Reshaping a nanobody interface with a Neisseriales O-methyltransferase

Target, an O-methyltransferase from Neisseriales (possibly one domain of it): MLTRELLARLQSLWQEGYQLDHATTLRHEKRLNITPDTGQLLYQLVRHQRGGDILEIGTSNGYSTLWMALALRDLPGRIVTLDVSPEKQVLAQQNLQAFAVQDRVQLECRDAEASGWPKPRTTART

Starting binder, a 113-residue nanobody: QVQLVESGGGLVQPGRSLRLSCAASGYPVSNFAMAWYRQAPGKQRELVASINNLDVTAYADSVKGRFTISRDNGKNTVYLQMNSLKPEDTAVYYCNVLLSSYWGQGTQVTVSS

The site is mostly helical. The binder's CDR1 meets target Glu16, Gln19 and Leu20, while CDR2 lies against target Arg9, Ser12 and the helix around Gln94. CDR3 reaches a loop at target Arg31, along with nearby Glu29, Glu87, Lys88 and Leu91. Residues are numbered sequentially along each chain, not by an antibody scheme.

Every structure and every shift in binding here comes from calculation, not experiment. Each mutant is built on the current lead, initially the starting nanobody, and compared with it. All replacements are in the binder.

1. Asn52→Leu + Ser101→Gly sends computed binding sharply down. In the lead, Asn52 hydrogen-bonds to target Asn95 and the backbone of target Gln94, while Ser101 bonds to target Glu29 through both side chain and backbone. Neither new side chain can form hydrogen bonds, which may be why the mutant cannot be placed reliably on the target.

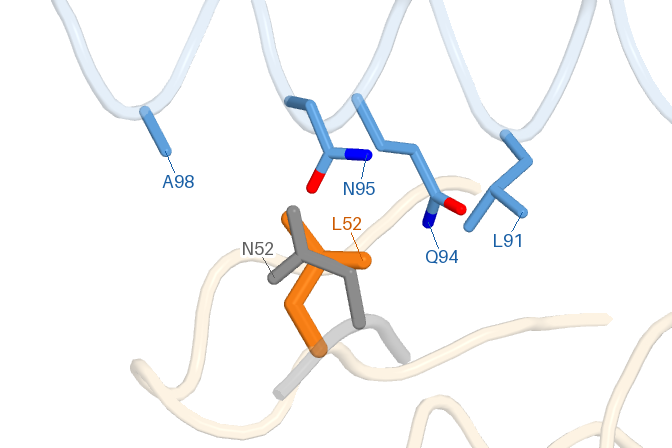
Asn52→Leu near target Gln94 and Asn95, with the old side chain gray, the new one orange and target residues blue. Dashes in these pictures mark polar contacts in a single prediction; some don't hold up in repeat predictions, and the text doesn't count them.

2. With Asn53→Arg + Ser101→Gly, computed binding goes up. Arg53 trades a hydrogen bond to target Ser12 for packing against Ser12 and Glu16, and Gly101 keeps the backbone bond to target Glu29. Elsewhere, binder Val97 and Tyr102 gain contact with target Leu20 and binder Leu99 bonds to target Arg31, although hydrogen bonds to target Gln19 and Ala23 and a contact with target Phe99 disappear. Neither replacement can take sole credit, but glycine's acceptance here makes Leu52 the likelier problem in mutant 1. This becomes the current lead.

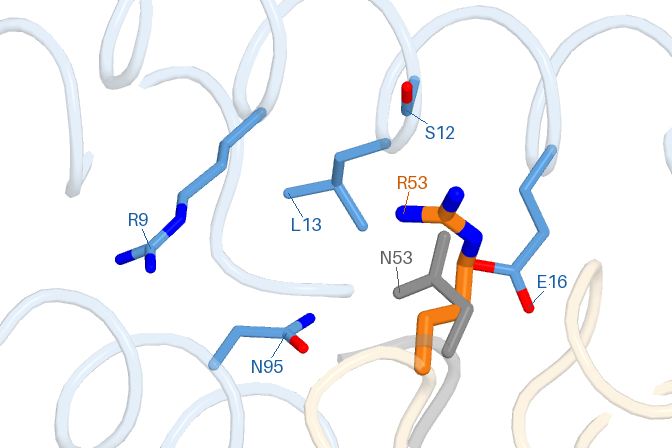
Asn53→Arg beside target Ser12, Leu13 and Glu16.

3. Computed binding drops steeply for Val56→Leu + Thr57→Lys. Binder Val56 sits against target Gln94, Gln97 and Ala98 and bonds to Gln94 through its backbone, whereas Thr57 only grazes Gln94. No dependable complex emerges. A longer leucine might crowd the helix, but the lysine could also be responsible.

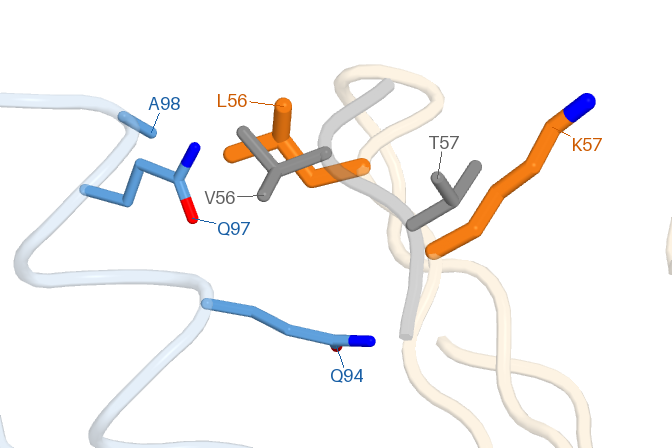
Val56→Leu + Thr57→Lys by target Gln94, Gln97 and Ala98.

4. Leu99→Ile + Tyr102→Lys takes computed binding far down. In the lead, binder Leu99 nestles among target Arg31, Glu87, Lys88 and Leu91, and Tyr102 covers target Leu20 and Ala23. The mutant's position is uncertain. Reshaping one side chain or putting a charge against a nonpolar patch could each be costly.

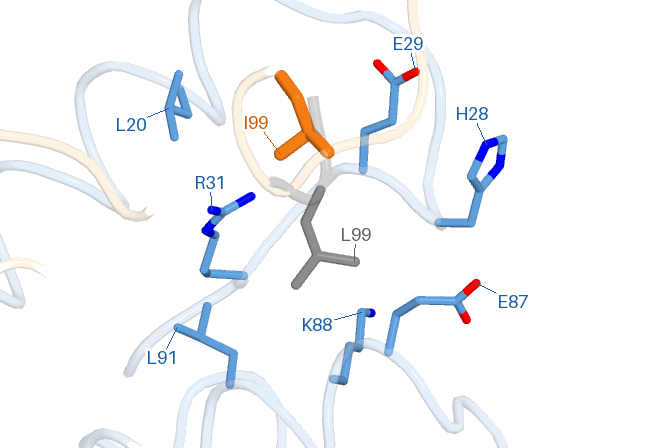
Leu99→Ile, overlaid on the earlier design's pose, near target Arg31, Glu87, Lys88 and Leu91.

5. For Phe32→Pro + Leu98→Val, computed binding again falls a long way. Binder Phe32 spans target Glu16, Gln19 and Leu20, while binder Leu98 touches target Leu91 and makes a backbone bond to target Arg31. Both side chains shrink, and proline also constrains the backbone, so lost packing or a distorted loop may explain the lack of a convincing complex.

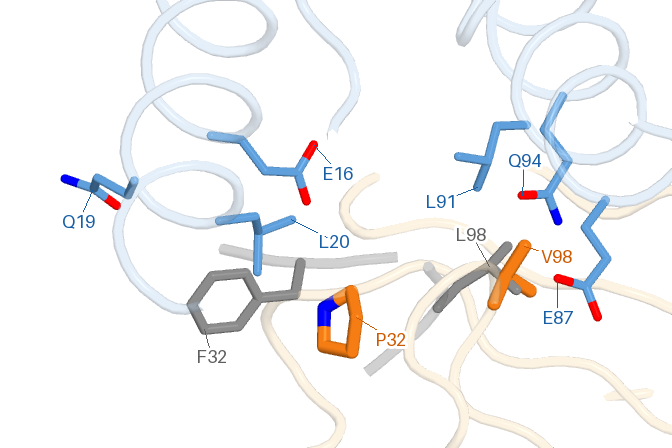
Phe32→Pro + Leu98→Val with target Glu16, Gln19, Leu20 and Leu91.

6. Leu54→Val + Gly101→Gln brings a large decrease in computed binding. The lead's Leu54 reaches target Arg9 and Ala98, and its Gly101 holds target Glu29 by the backbone alone. Valine may be too short for the first job and glutamine too bulky for the second, but no trustworthy model of the complex is available to check.

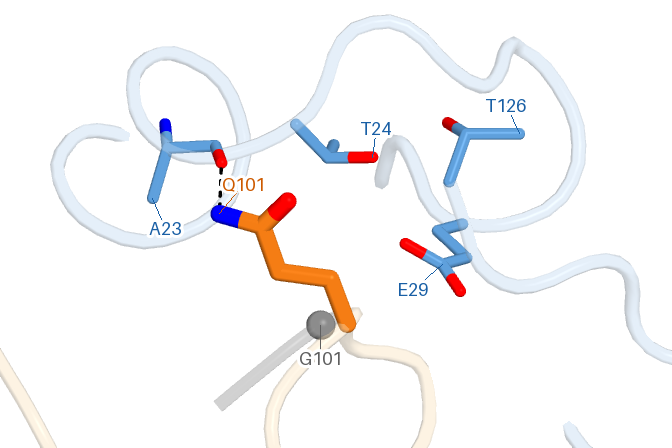
Gly101→Gln near target Ala23, Thr24 and Glu29.

7. With Leu99→Ile + Ser100→Arg, computed binding goes down heavily and the binding mode is unresolved. Binder Ser100 only brushes target Leu20 and Glu29. An arginine might pair with that glutamate, but any such benefit fails to rescue the mutant. Suspicion falls on the isoleucine, shared with mutant 4.

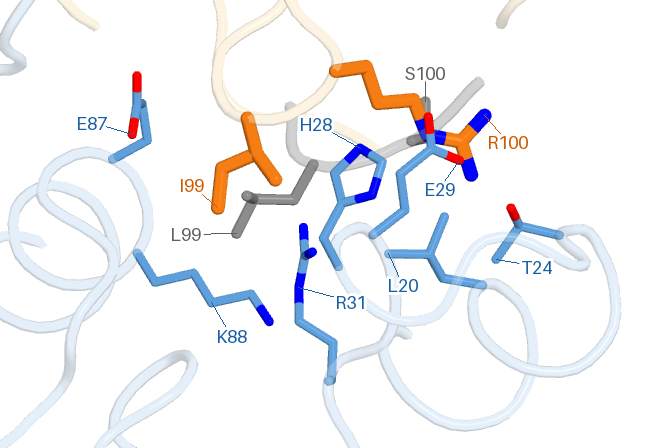
Leu99→Ile + Ser100→Arg near target Leu20, Glu29, Arg31 and Glu87.

8. Thr57→Ile lowers computed binding. Old and new side chains alike make only glancing contact with target Gln94, and binder Leu98 and Leu99 actually gain packing on target Glu87 and Glu29, respectively. The contacts do not explain the decline.

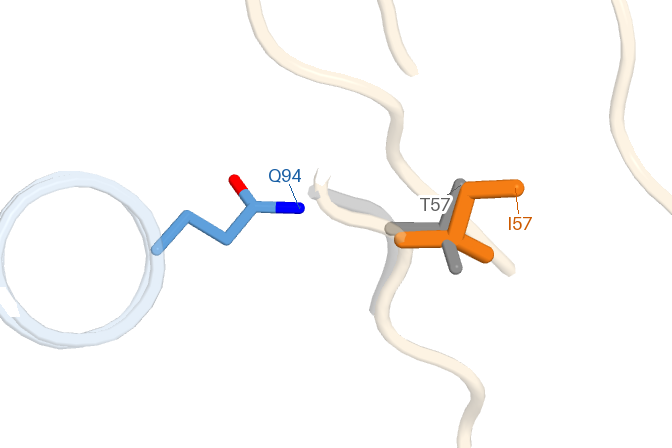
Thr57→Ile next to target Gln94.

9. Computed binding plunges with Leu99→His, leaving no reliable placement. Although the binder's leucine is surrounded by charged target residues, the stems of Arg31, Glu87 and Lys88 offer nonpolar surface, as does Leu91. A flat, polar imidazole probably fits that surface poorly.

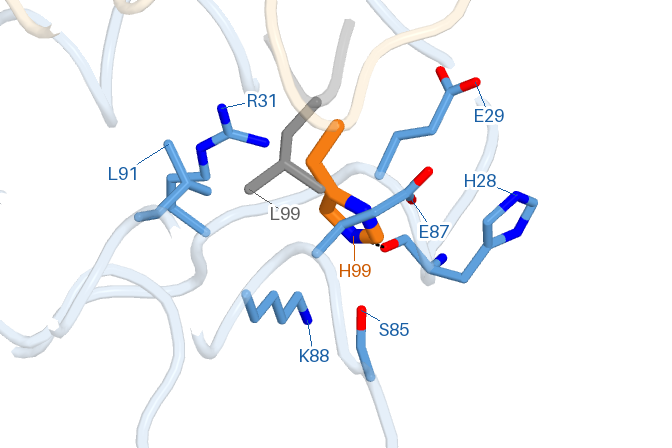
Leu99→His among target Arg31, Glu87, Lys88 and Leu91.

10. Phe32→Ile + Gly101→Lys drives computed binding far down. The binder loses the broad ring lying over target Glu16, Gln19 and Leu20, and acquires a long side chain beside target Glu29. Lysine's complementary charge is not enough to give a credible complex, and the two effects cannot be separated.

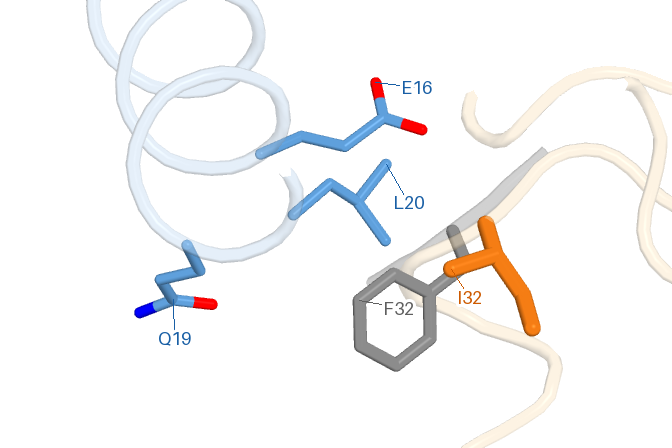
Phe32→Ile facing target Glu16, Gln19 and Leu20.

11. Leu99→Ile on its own makes computed binding fall sharply, again without a well-defined complex. Isoleucine matches leucine in size and hydrophobicity but branches closer to the backbone, which may disturb the packing or the backbone bond to target Arg31. This replacement is enough to account for mutants 4 and 7, so they say little about Lys102 or Arg100.

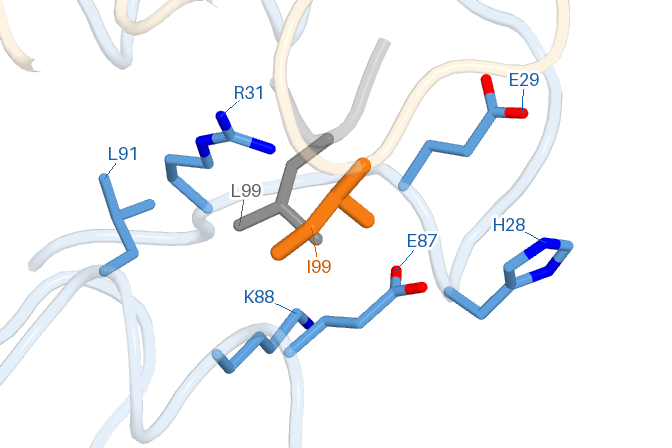
Leu99→Ile beside target Arg31, Glu87, Lys88 and Leu91.

12. After Ser50→Asn + Leu98→Met, computed binding is much lower. Binder Ser50 grips target Gln94 with both backbone and side-chain hydrogen bonds, a geometry the longer asparagine may not reproduce. Methionine, meanwhile, puts a more flexible chain against target Leu91. With the docking uncertain, either could be at fault.

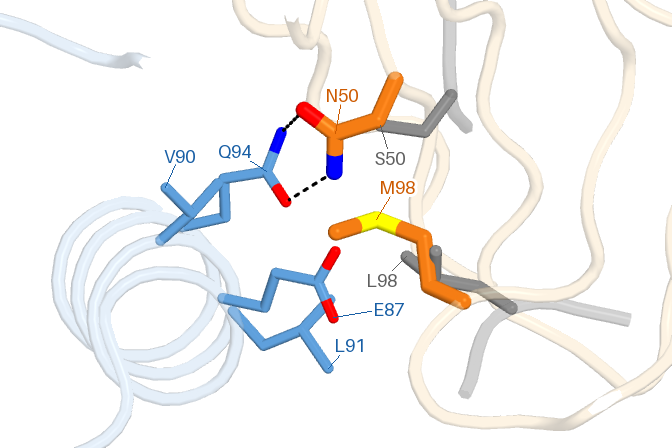
Ser50→Asn + Leu98→Met near target Val90, Leu91 and Gln94.

13. Arg53→His + Ser100→Arg pushes computed binding steeply down and yields no secure fit. Histidine may sit awkwardly where the binder's flexible arginine lay along target Ser12 and Glu16. Equally, Arg100 may need more room than serine's light contact with the target leaves.

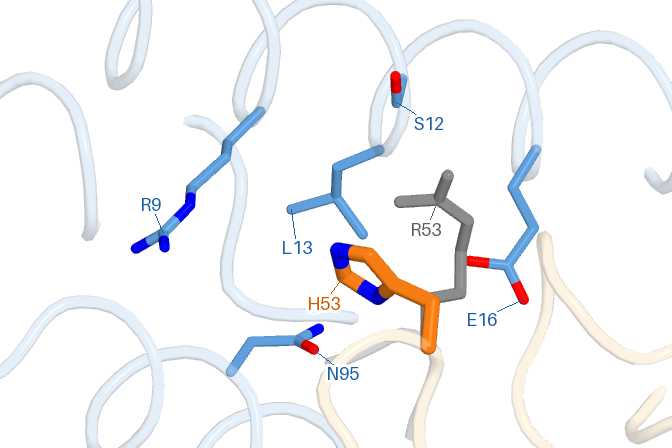
Arg53→His, overlaid on the earlier design's pose, near target Ser12, Leu13 and Glu16.

14. A large loss of computed binding follows Tyr27→Ile + Ser50→Asn. Binder Tyr27 hardly meets target Gln19, whereas Ser50 is doubly bonded to target Gln94. Both mutants carrying Asn50 lack a reliable complex, which suggests that the small serine matters, though neither isolates it.

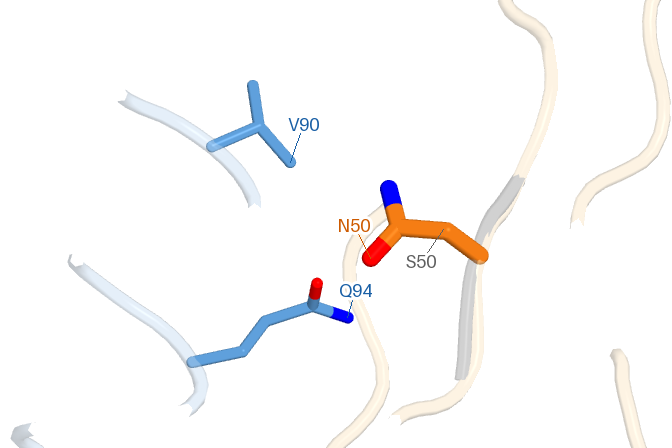
Ser50→Asn, overlaid on the earlier design's pose, by target Val90 and Gln94.

15. Arg53→Ser leaves computed binding essentially unchanged. Serine hydrogen-bonds to target Glu16 in place of arginine's packing on Ser12 and Glu16. Binder Leu54 regains target Phe99, while binder Tyr102 loses target Leu20. These exchanges seem to balance, so a positive charge is apparently not required here. The current lead keeps its arginine.

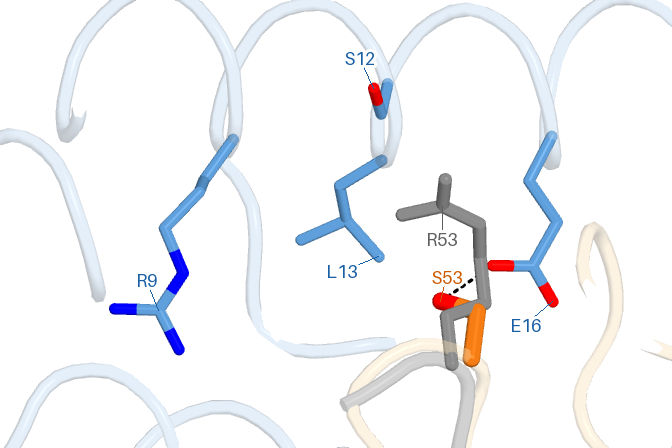
Arg53→Ser beside target Ser12 and Glu16.

16. With Asn31→Ser + Leu98→Phe, computed binding rises. Binder position 31 stays at the fringe of target Glu16. Binder Phe98 preserves the backbone bond to target Arg31 and extends its packing from target Leu91 to Val90. Wider coverage of this hydrophobic pair is the likelier cause, though the serine may contribute. Both replacements pass into the current lead.

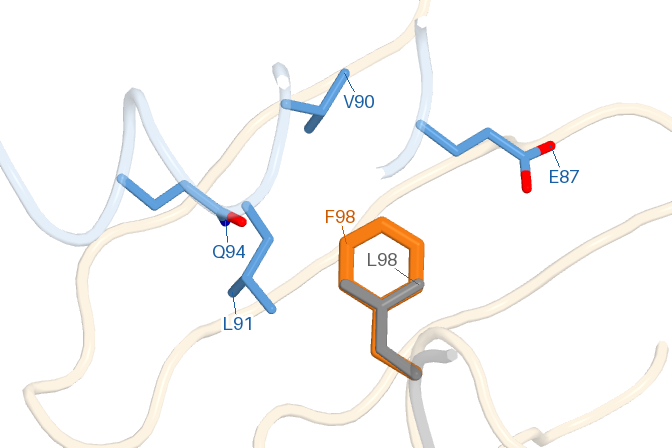
Leu98→Phe near target Glu87, Val90 and Leu91.

17. Leu54→Phe sends computed binding strongly up. Leucine touched target Arg9 and Ala98; the ring keeps both and adds target Leu13 and Phe99, apparently filling a largely hydrophobic pocket between two helices. Next door, binder Arg53 now packs on target Leu13 and forms a salt bridge with Glu16, so part of the benefit may be indirect. This mutant is the new current lead.

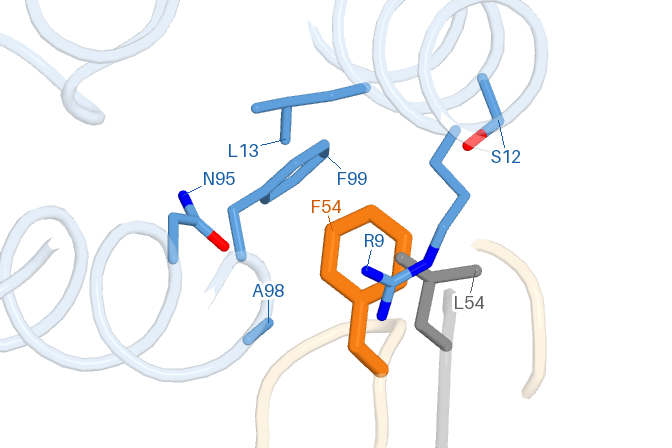
Leu54→Phe among target Arg9, Leu13, Ala98 and Phe99.

18. Computed binding goes far down with Ala33→Lys + Ala58→Val. Binder Ala33 bonds through its backbone to target Glu16 and rests on target Leu91, while Ala58 lies against target Gln94. The mutant finds no convincing orientation, perhaps because one or both of these close contacts leave no space for a larger side chain.

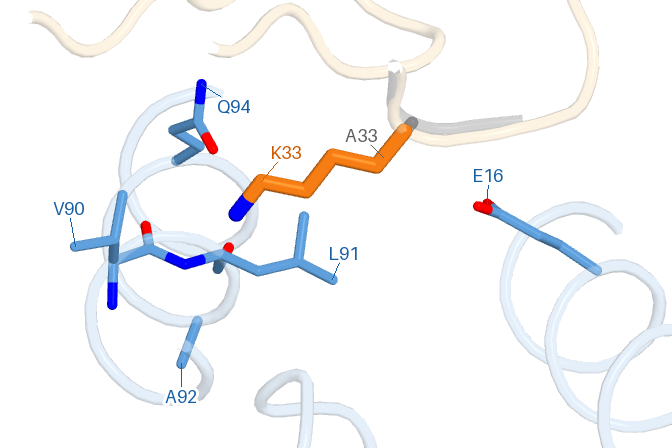
Ala33→Lys, overlaid on the earlier design's pose, near target Glu16, Leu91 and Gln94.

19. Phe54→Val cuts computed binding sharply. Of the ring's four target partners, Arg9, Leu13, Ala98 and Phe99, only a faint contact with Ala98 survives. Binder Arg53 also loses its packing on target Leu13 and a hydrogen bond to Ser12. Valine seems too short to fill the pocket, which may also have hurt mutant 6.

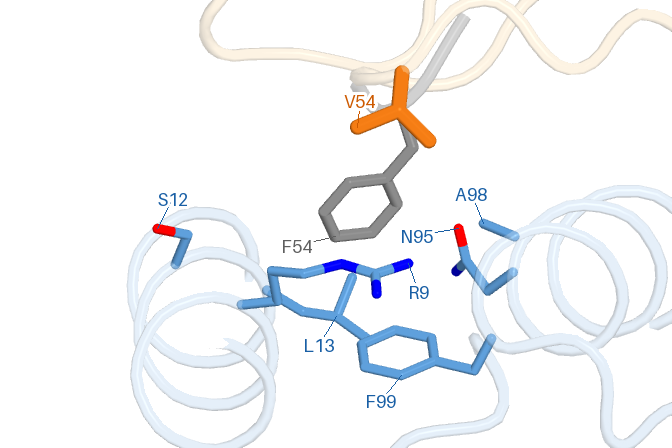
Phe54→Val with target Arg9, Leu13, Ala98 and Phe99.

The best design overall is mutant 17, which carries Asn31→Ser + Asn53→Arg + Leu54→Phe + Leu98→Phe + Ser101→Gly. Its computed binding is far above that of the starting nanobody, and its interface is predicted with confidence.

Final sequence: QVQLVESGGGLVQPGRSLRLSCAASGYPVSSFAMAWYRQAPGKQRELVASINRFDVTAYADSVKGRFTISRDNGKNTVYLQMNSLKPEDTAVYYCNVFLSGYWGQGTQVTVSS

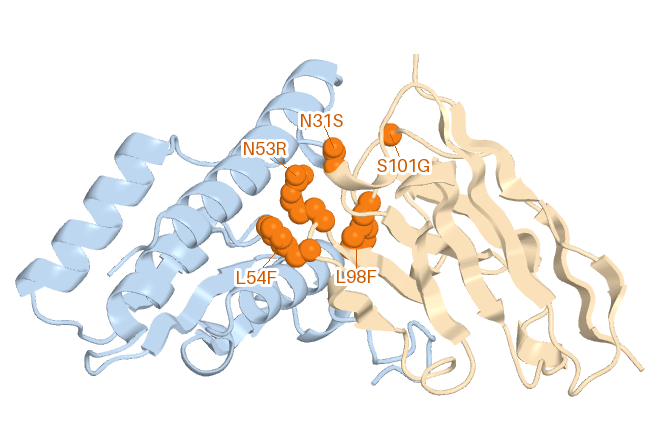
The final complex, with the target pale blue, the binder pale orange and side chains that differ from the start as orange spheres.

The predictions favor, most clearly, a large hydrophobic side chain at binder position 54, between target Arg9, Leu13, Ala98 and Phe99: phenylalanine does best and valine poorly. They also favor leucine at binder 99, against target Arg31, Glu87, Lys88 and Leu91. With less certainty, they support phenylalanine at binder 98, over target Val90 and Leu91, and at binder 32, over target Glu16, Gln19 and Leu20.

The modelled polar contacts come from binder Ser50 and Asn52 at target Gln94 and Asn95, from the unvaried binder Tyr37 at target Glu87, and from the backbone of binder positions 33, 56, 98, 99 and 101. Binder position 53, facing target Ser12 and Glu16, takes arginine or, at least beside Leu54, serine.

The predictions argue against isoleucine or histidine at binder 99, valine at 54 and isoleucine at 57. They also suggest keeping binder positions 33, 50, 56, 58 and 101 small, although that evidence comes only from paired replacements.